The target is POP8 from the yeast Kluyveromyces, a protein subunit of ribonucleases P and MRP. Its site combines helices and neighboring loops, with nonpolar patches lying among acidic side chains.

Target sequence: MGKRFHEWYYFKVHATSQDLEKDEETKLDKITWLQIINSALKRSHGVFGEAIEYDILHNDGLDSIIKVNYIDRQVFSTAMTSYISSDELVGVPLVFMIEQQQGKLSDITVPDEDLLWFKKLVEFEEKEIVD

Starting design, a 73-residue helical minibinder: QSIKEELKKILIEIMKMALKIRKQAGKPGSPEYRLATLIYKYSLDQLIALANEDGDDSIEEYFDELNDDDDDQ

Modelled complex:
């Protein structure tokens, strides 16, 4: 159980073209995730959305783990789940789903094959939060 | 002596200053904090645009440079 004044909130986000074969061929690098998230925030909330801090803690293919300030969690969630990406960014339109959201990164669950890197990610994040 | 290289350097310095100001502002949601975040993002957008125009694949190196300055604080 985290303290009530934790300032961070964590999302596990999945992108999909709704076509499994295209999804298997599609991989989003970090720069593309940045462009997607910035566009989603701007479209949904204008300049206020553009002013929202976030950090991409991990990205692999169509999945990402994103940290935001706790106060911005609802704005981020609404922006991502209402967004459809331009096919100019990745060649197909993508929609986004929030698979998990948690007040502690350690509460996000990952497949067994990801446990080693995920444990390291949690260790790094907890060191930055100190106390 | 490339104008584009000088612009990339200026954008990186603006991003460093924005991160420093955001850290000093301290309170997420304050006007200063949000403005610093906005300045960072607009500068990043321009940096990405300049790098793409040149076919420059070193964007990750720019992020490493930003993190090094944060480590000094």
């Amino acid at each position: 159980m985290g303290k009530r004044f934790h300032e961070w909130y964590y999302f596990k986000v999945h992108a999909t073209s709704q076509d499994l074969e295209k999804d298997e061929e599609t991989k989003l690098d970090k720069i593309t995730w940045l462009q997607i998230i910035n566009s989603a925030l701007k479209r949904s909330h204008g300049v206020f959305g553009e002013a929202i801090e976030y950090d991409i803690l991990h990205n692999d293919g169509l999945d990402s783990i994103i940290k935001v300030n706790y106060i911005d969690r609802q704005v981020f969630s609404t922006a991502m789940t209402s967004y459809i990406s331009s096919d100019e960014l990745v060649g197909v339109p993508l929609v986004f789903m929030i698979e998990q959201q948690q007040g502690k990164l350690s509460d996000i669950t990952v497949p067994d094959e990801d446990l080693l890197w995920f444990k390291k990610l949690v260790e790094f994040e907890e060191k930055e939060i100190v106390d | 002596q490339s104008i584009k290289e000088e612009l990339k350097k200026i954008l990186i310095e603006i991003m460093k200053m924005a991160l420093k100001i955001r850290k000093q502002a301290g309170k997420p949601g304050s006007p200063e904090y949000r403005l610093a975040t906005l300045i960072y993002k607009y500068s990043l957008d321009q940096l990405i645009a300049l790098a793409n125009e040149d076919g420059d694949d070193s964007i990750e190196e720019y992020f490493d440079e930003l993190n090094d300055d944060d480590d000094d604080q």

All structures and shifts in binding here come from computation, not experiment. Each mutant carries one or more swaps in the binder and is compared with the reference, the best design so far.

## Position 37

What does Thr37Met do?

It is predicted to destabilize the complex greatly. Thr37, in the binder's second helix, rests against target Ala51 and Glu53, whereas the mutant cannot be placed reliably. The longer methionine probably lacks room.

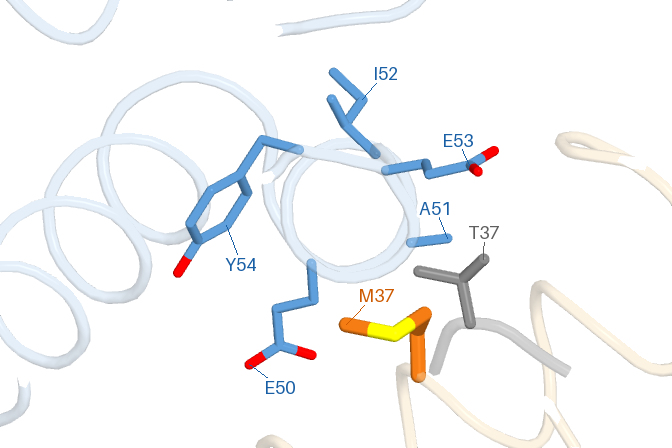
Thr37Met near target Ala51 and Glu53, with the old side chain gray, the new one orange and target residues blue. The close-ups each come from a single predicted structure, whose polar contacts are dashed; only those that persist from model to model count as bonds in the text.

## Position 34

How does Arg34Leu fare?

This swap is predicted to be very harmful. Arg34, in the second helix, lies against target Phe48 and forms a salt bridge with Asp72. Leucine cannot pair with that carboxylate, which may explain why no dependable binding mode emerges.

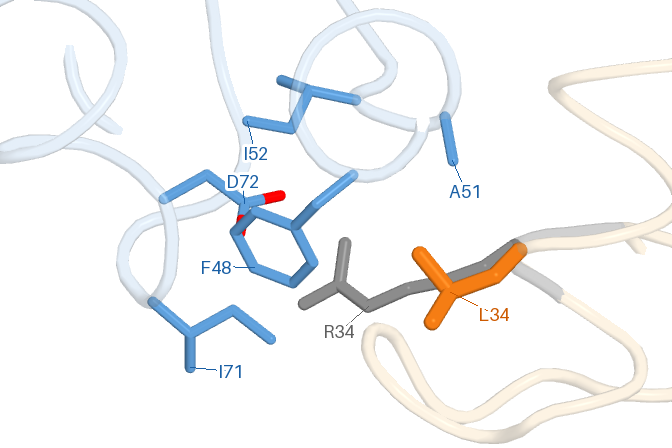
Arg34Leu, overlaid on the reference pose, near target Phe48 and Asp72.

## An acid at 34

What about Arg34Glu?

Strong destabilization is predicted, and the binder's placement becomes uncertain. Where arginine attracts target Asp72, glutamate would likely repel it.

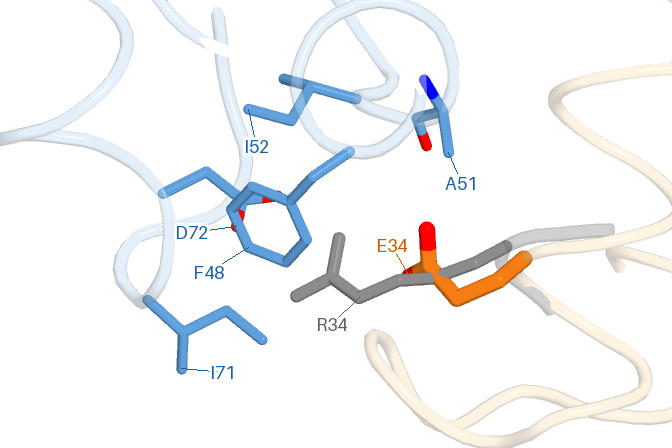
Arg34Glu, superimposed on the reference pose, beside target Phe48 and Asp72.

## Positions 28 and 38

What follows from Pro28Leu + Leu38Lys?

Together they are predicted to be very harmful. The binder's loop residue Pro28 touches target Asn69, while its second-helix Leu38 covers target Val47, Glu50 and Ala51. The mutant has no convincing fit. A looser loop or a charge on a partly nonpolar patch could be responsible.

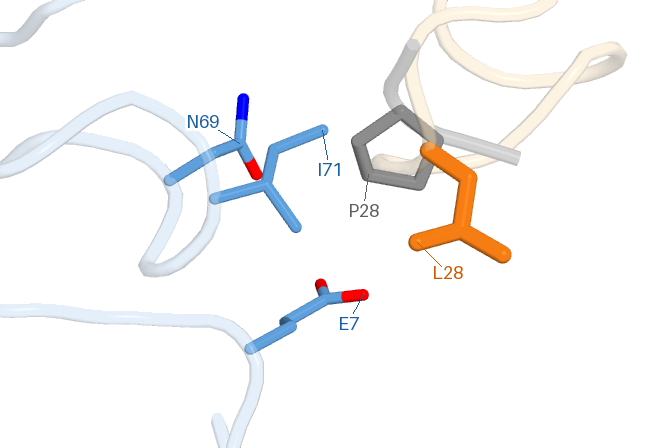
Pro28Leu, laid onto the reference pose, near target Glu7, Asn69 and Ile71.

## Positions 44 and 60

Does Leu44Met + Glu60Trp make a difference?

The pair is predicted to be harmless but no improvement, so the reference stays. Originally, binder Leu44 (second helix) and Glu60 (third helix) only graze target Leu34 and Lys30. Met44 now sits against target Leu34, and Trp60 against Lys30 and Ile31. The contacts do not explain why this extra packing brings nothing.

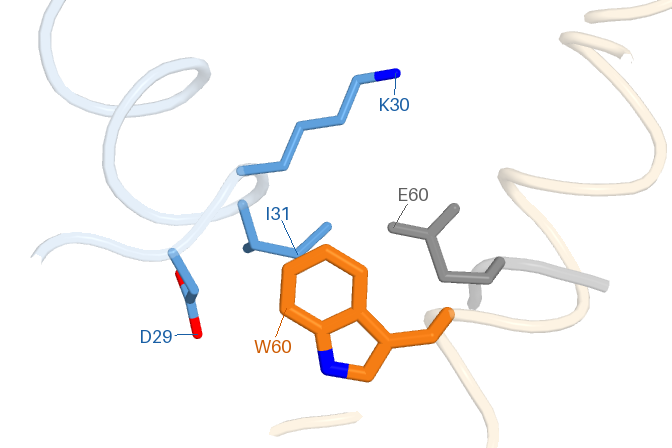
Glu60Trp beside target Asp29, Lys30 and Ile31.

## Positions 29 and 63

How does the complex respond to Gly29Phe + Phe63Met?

It is predicted to be much less stable. The binder's loop residue Gly29 skims target Ile71, and its third-helix Phe63 leans on target Ile31 and Leu34. The mutant's contacts are uncertain; crowding in the loop or loss of aromatic packing could each matter.

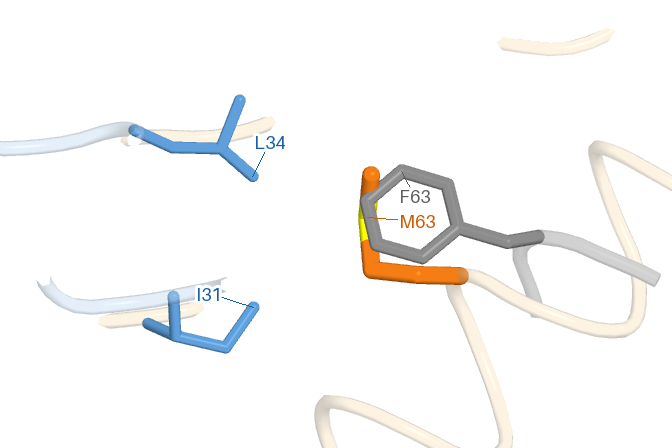
Phe63Met with target Ile31 and Leu34.

## An amide at 34

What is the effect of Arg34Asn?

It is predicted to be very harmful, leaving no trustworthy arrangement. Asparagine is polar but short and uncharged. Like the leucine and glutamate mutants, it suggests that reach and positive charge matter opposite target Asp72.

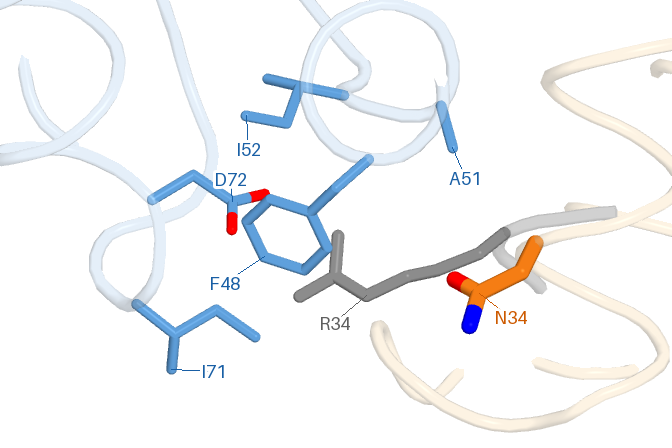
Arg34Asn, overlaid on the reference pose, near target Phe48 and Asp72.

## An isomer at 38

Does Leu38Ile matter?

Here it is predicted to destabilize the complex, though less severely than the earlier losses. Leucine's contacts with target Val47, Glu50 and Ala51 give way to an uncertain fit. Isoleucine is equally nonpolar but branches nearer the backbone, which this version of the interface may tolerate poorly.

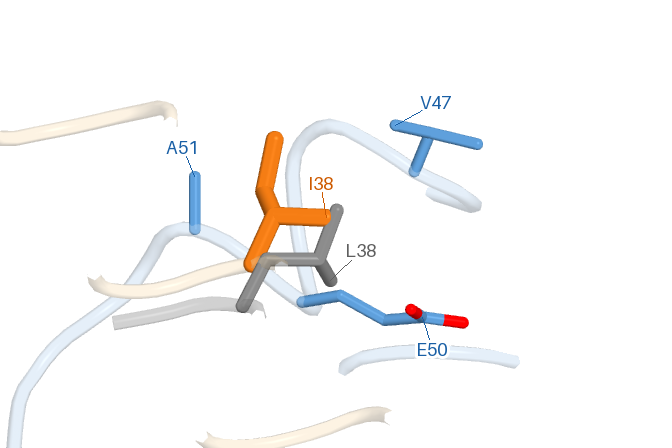
Leu38Ile beside target Val47, Glu50 and Ala51.

## A ring at 38

And Leu38His?

A large loss of stability is predicted, with no well-defined complex. The rigid, polar ring probably suits target Val47 and Ala51 less well than leucine does.

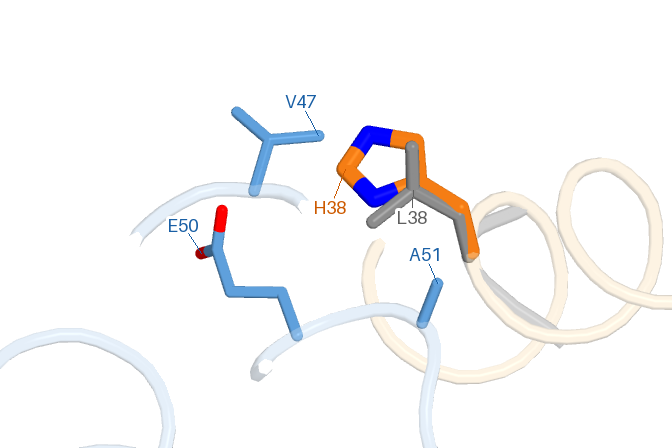
Leu38His, set on the reference pose, near target Val47, Glu50 and Ala51.

## Positions 37 and 63

What happens with Thr37Trp + Phe63Leu?

The combination is predicted to be very harmful, and its placement is unresolved. Tryptophan may crowd target Ala51 and Glu53, as suspected for methionine. Yet leucine also replaces the ring facing target Ile31 and Leu34, so neither swap can be blamed alone.

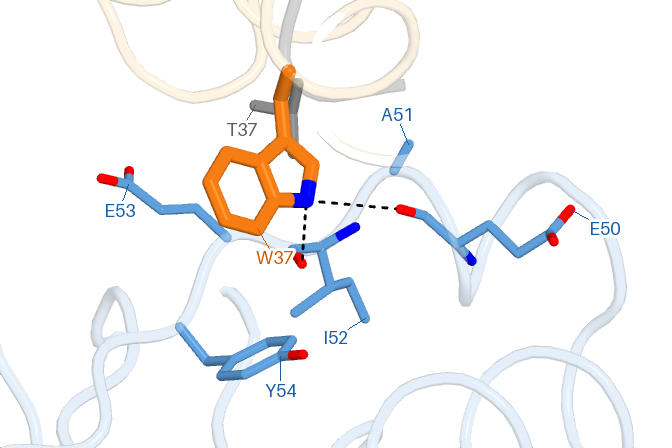
Thr37Trp along the target stretch from Glu50 to Tyr54.

## Position 33

How does Tyr33Trp compare?

It is predicted to destabilize the complex sharply. Tyr33, in the binder's second helix, both touches and hydrogen-bonds to target Glu53. Tryptophan is bulkier and lacks the hydroxyl, either of which might account for the mutant's unreliable docking.

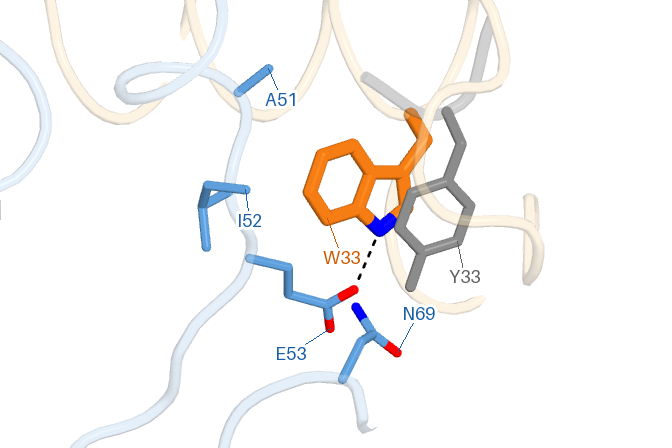
Tyr33Trp near target Glu53 and Asn69.

## An acid at 38

What comes of Leu38Glu?

The swap is predicted to be very harmful, and no clear binding mode remains. It probably sacrifices nonpolar contact with target Val47 and Ala51 while bringing a like charge toward Glu50.

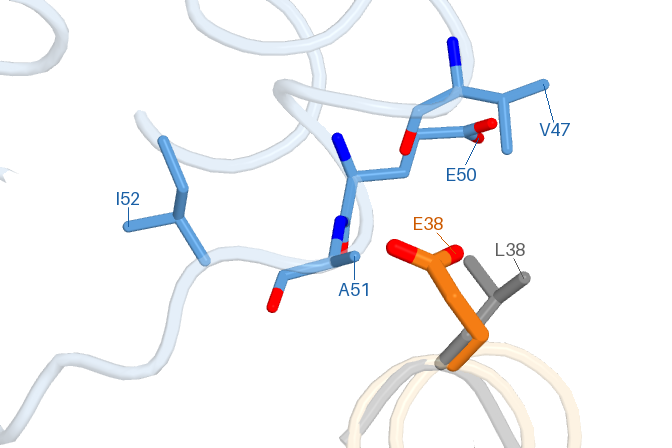
Leu38Glu, overlaid on the reference pose, near target Val47, Glu50 and Ala51.

## Position 41

What does Lys41Arg change?

It is predicted to stabilize the complex greatly, and this mutant becomes the reference. Lys41, in the second helix, hydrogen-bonds to the backbone of target Glu50 and Ile52 and lies against Glu50 and Tyr54. Arginine keeps all this and adds packing and a hydrogen bond with target Asn38. Binder Asp45 also gains a hydrogen bond to that asparagine. The broad guanidinium group seems able to link more partners than lysine's single amine.

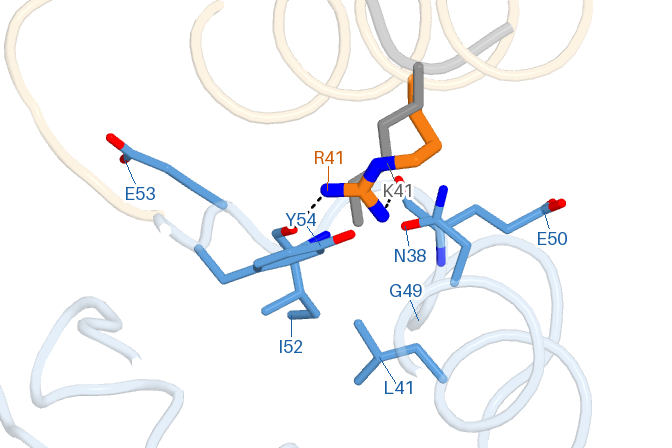
Lys41Arg among target Asn38, Glu50, Ile52 and Tyr54.

## An amide at 38

With Arg41 in place, how does Leu38Gln fare?

Severe destabilization is predicted, and the binder has no settled position. Glutamine is neutral, so polarity even without charge appears unwelcome against target Val47 and Ala51.

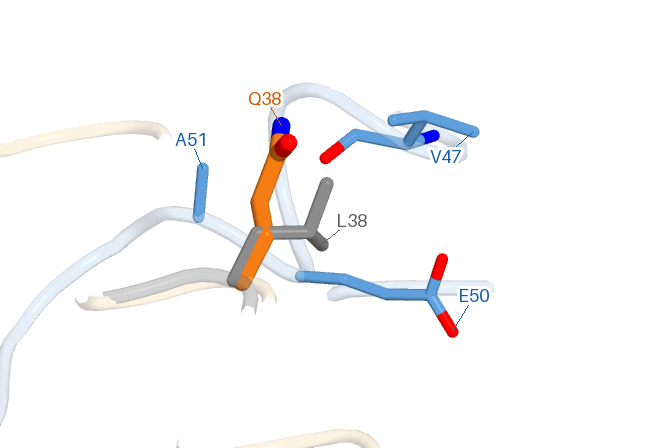
Leu38Gln, laid onto the reference pose, beside target Val47, Glu50 and Ala51.

## Position 42

What about Tyr42Arg?

This swap is predicted to be helpful and joins Arg41 in the reference. Tyr42, in the second helix, touches and hydrogen-bonds to target Glu50; arginine forms a salt bridge with it instead. The charge pairing apparently outweighs a lost contact between binder Arg34 and target Ala51.

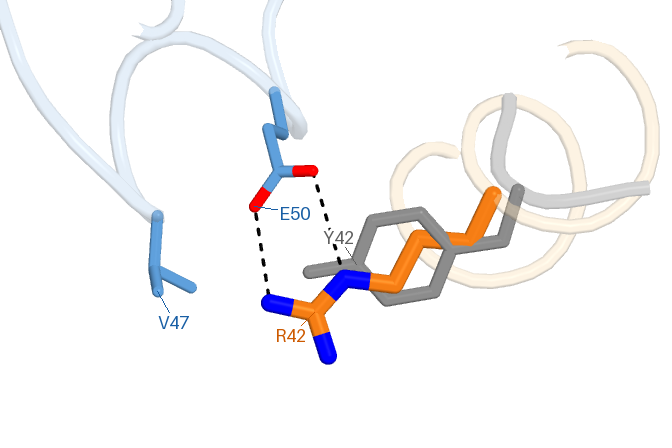
Tyr42Arg with target Val47 and Glu50.

## Positions 52 and 67

What does Asn52Leu + Asn67Lys do?

The pair is predicted to stabilize the complex, and both swaps are carried forward. Their own contacts do not explain it: binder position 52 (second helix) only brushes target Gln35 before and after, and position 67 (third helix) makes no lasting contact.

Elsewhere, binder Tyr33 gains a hydrogen bond to target His6, Thr37 meets target Ile52, and Ile48 shifts from target Ile31 to Leu34. The binder may settle slightly differently, but neither swap can be credited alone.

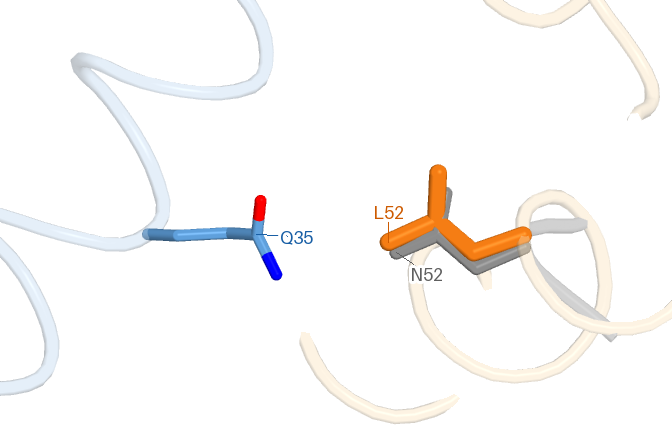
Asn52Leu next to target Gln35.

## Returning to 38

How does Leu38Ile behave in the current reference?

This time it is predicted to be harmless, without a gain, and is not kept. Isoleucine touches target Glu50 and Ala51 but loses Val47. Binder Arg34 gains a hydrogen bond to the backbone of target Ala51, and Arg42 nestles against target Glu50. Meanwhile, binder Thr37 loses target Ile52, and Arg41 loses its bond to the backbone of target Glu50. The swaps adopted since the first attempt may help the interface absorb the altered shape.

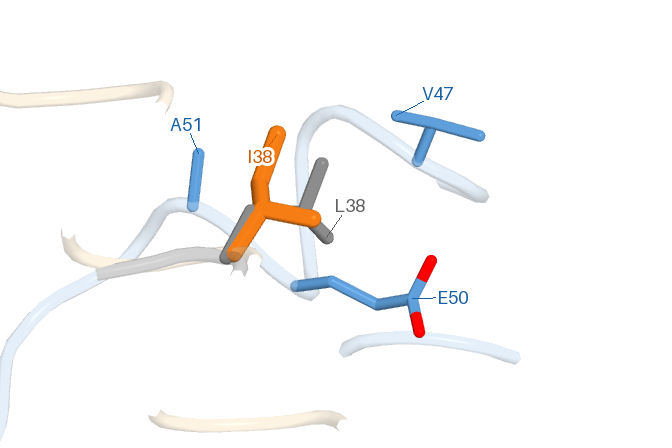
Leu38Ile facing target Val47, Glu50 and Ala51.

## Positions 38 and 59

And Leu38Ile + Ile59Leu?

Predicted stability is about unchanged, so the reference stands. The previous mutant's contact changes recur, and binder Phe63 picks up target Ile31. In the third helix, Leu59 meets target Ile31 just as isoleucine does, suggesting that either nonpolar shape serves.

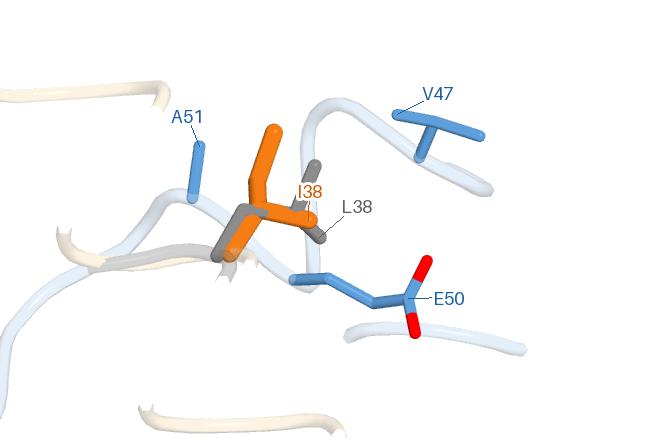
Leu38Ile in the double mutant, with target Val47, Glu50 and Ala51.

## An amide at 44

What is the result of Leu44Gln?

It is predicted to be neutral and is not adopted. Leucine hardly reaches target Leu34 and Asn38, whereas glutamine lies against the first and hydrogen-bonds to the second. Binder Ile48 also regains target Ile31, and Lys67 forms a salt bridge with target Asp55. The cost of stripping water from polar groups may offset these additions.

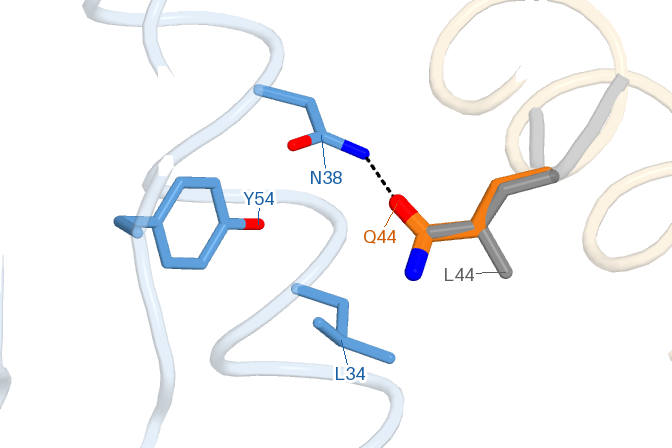
Leu44Gln near target Leu34, Asn38 and Tyr54.

## The overall best

Which design comes out ahead?

The one carrying Lys41Arg + Tyr42Arg + Asn52Leu + Asn67Lys is predicted to form a far more stable complex than the starting design, with a confidently modelled interface.

Final sequence: QSIKEELKKILIEIMKMALKIRKQAGKPGSPEYRLATLIYRRSLDQLIALALEDGDDSIEEYFDELKDDDDDQ

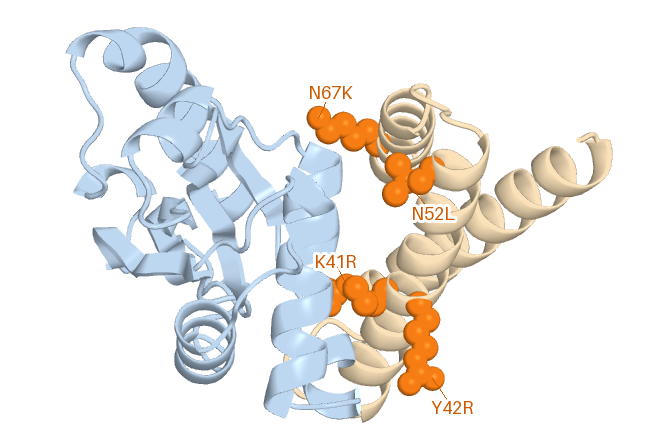
The final complex, with the target pale blue, the binder pale orange and the changed side chains as orange spheres.

What does POP8 want from a binder?

The predictions favor a helix that presents arginines: at binder position 34 for target Asp72, at 42 for target Glu50, and at 41 to link target Asn38 with the backbone of Glu50 and Ile52. Alongside these, they favor a hydrogen-bonding tyrosine at 33, a compact threonine at 37 and a nonpolar residue at 38, most dependably leucine. In the final model, binder Arg22 also pairs with target Glu53, while binder Ile48, Ile59 and Phe63 cover the nonpolar patch around target Ile31 and Leu34.

The predictions disfavor bulk at binder positions 33 and 37, polar or charged side chains at 38, and loss of the arginine at 34. Extra contacts around positions 44 and 60 bring no predicted benefit in the mutants tried.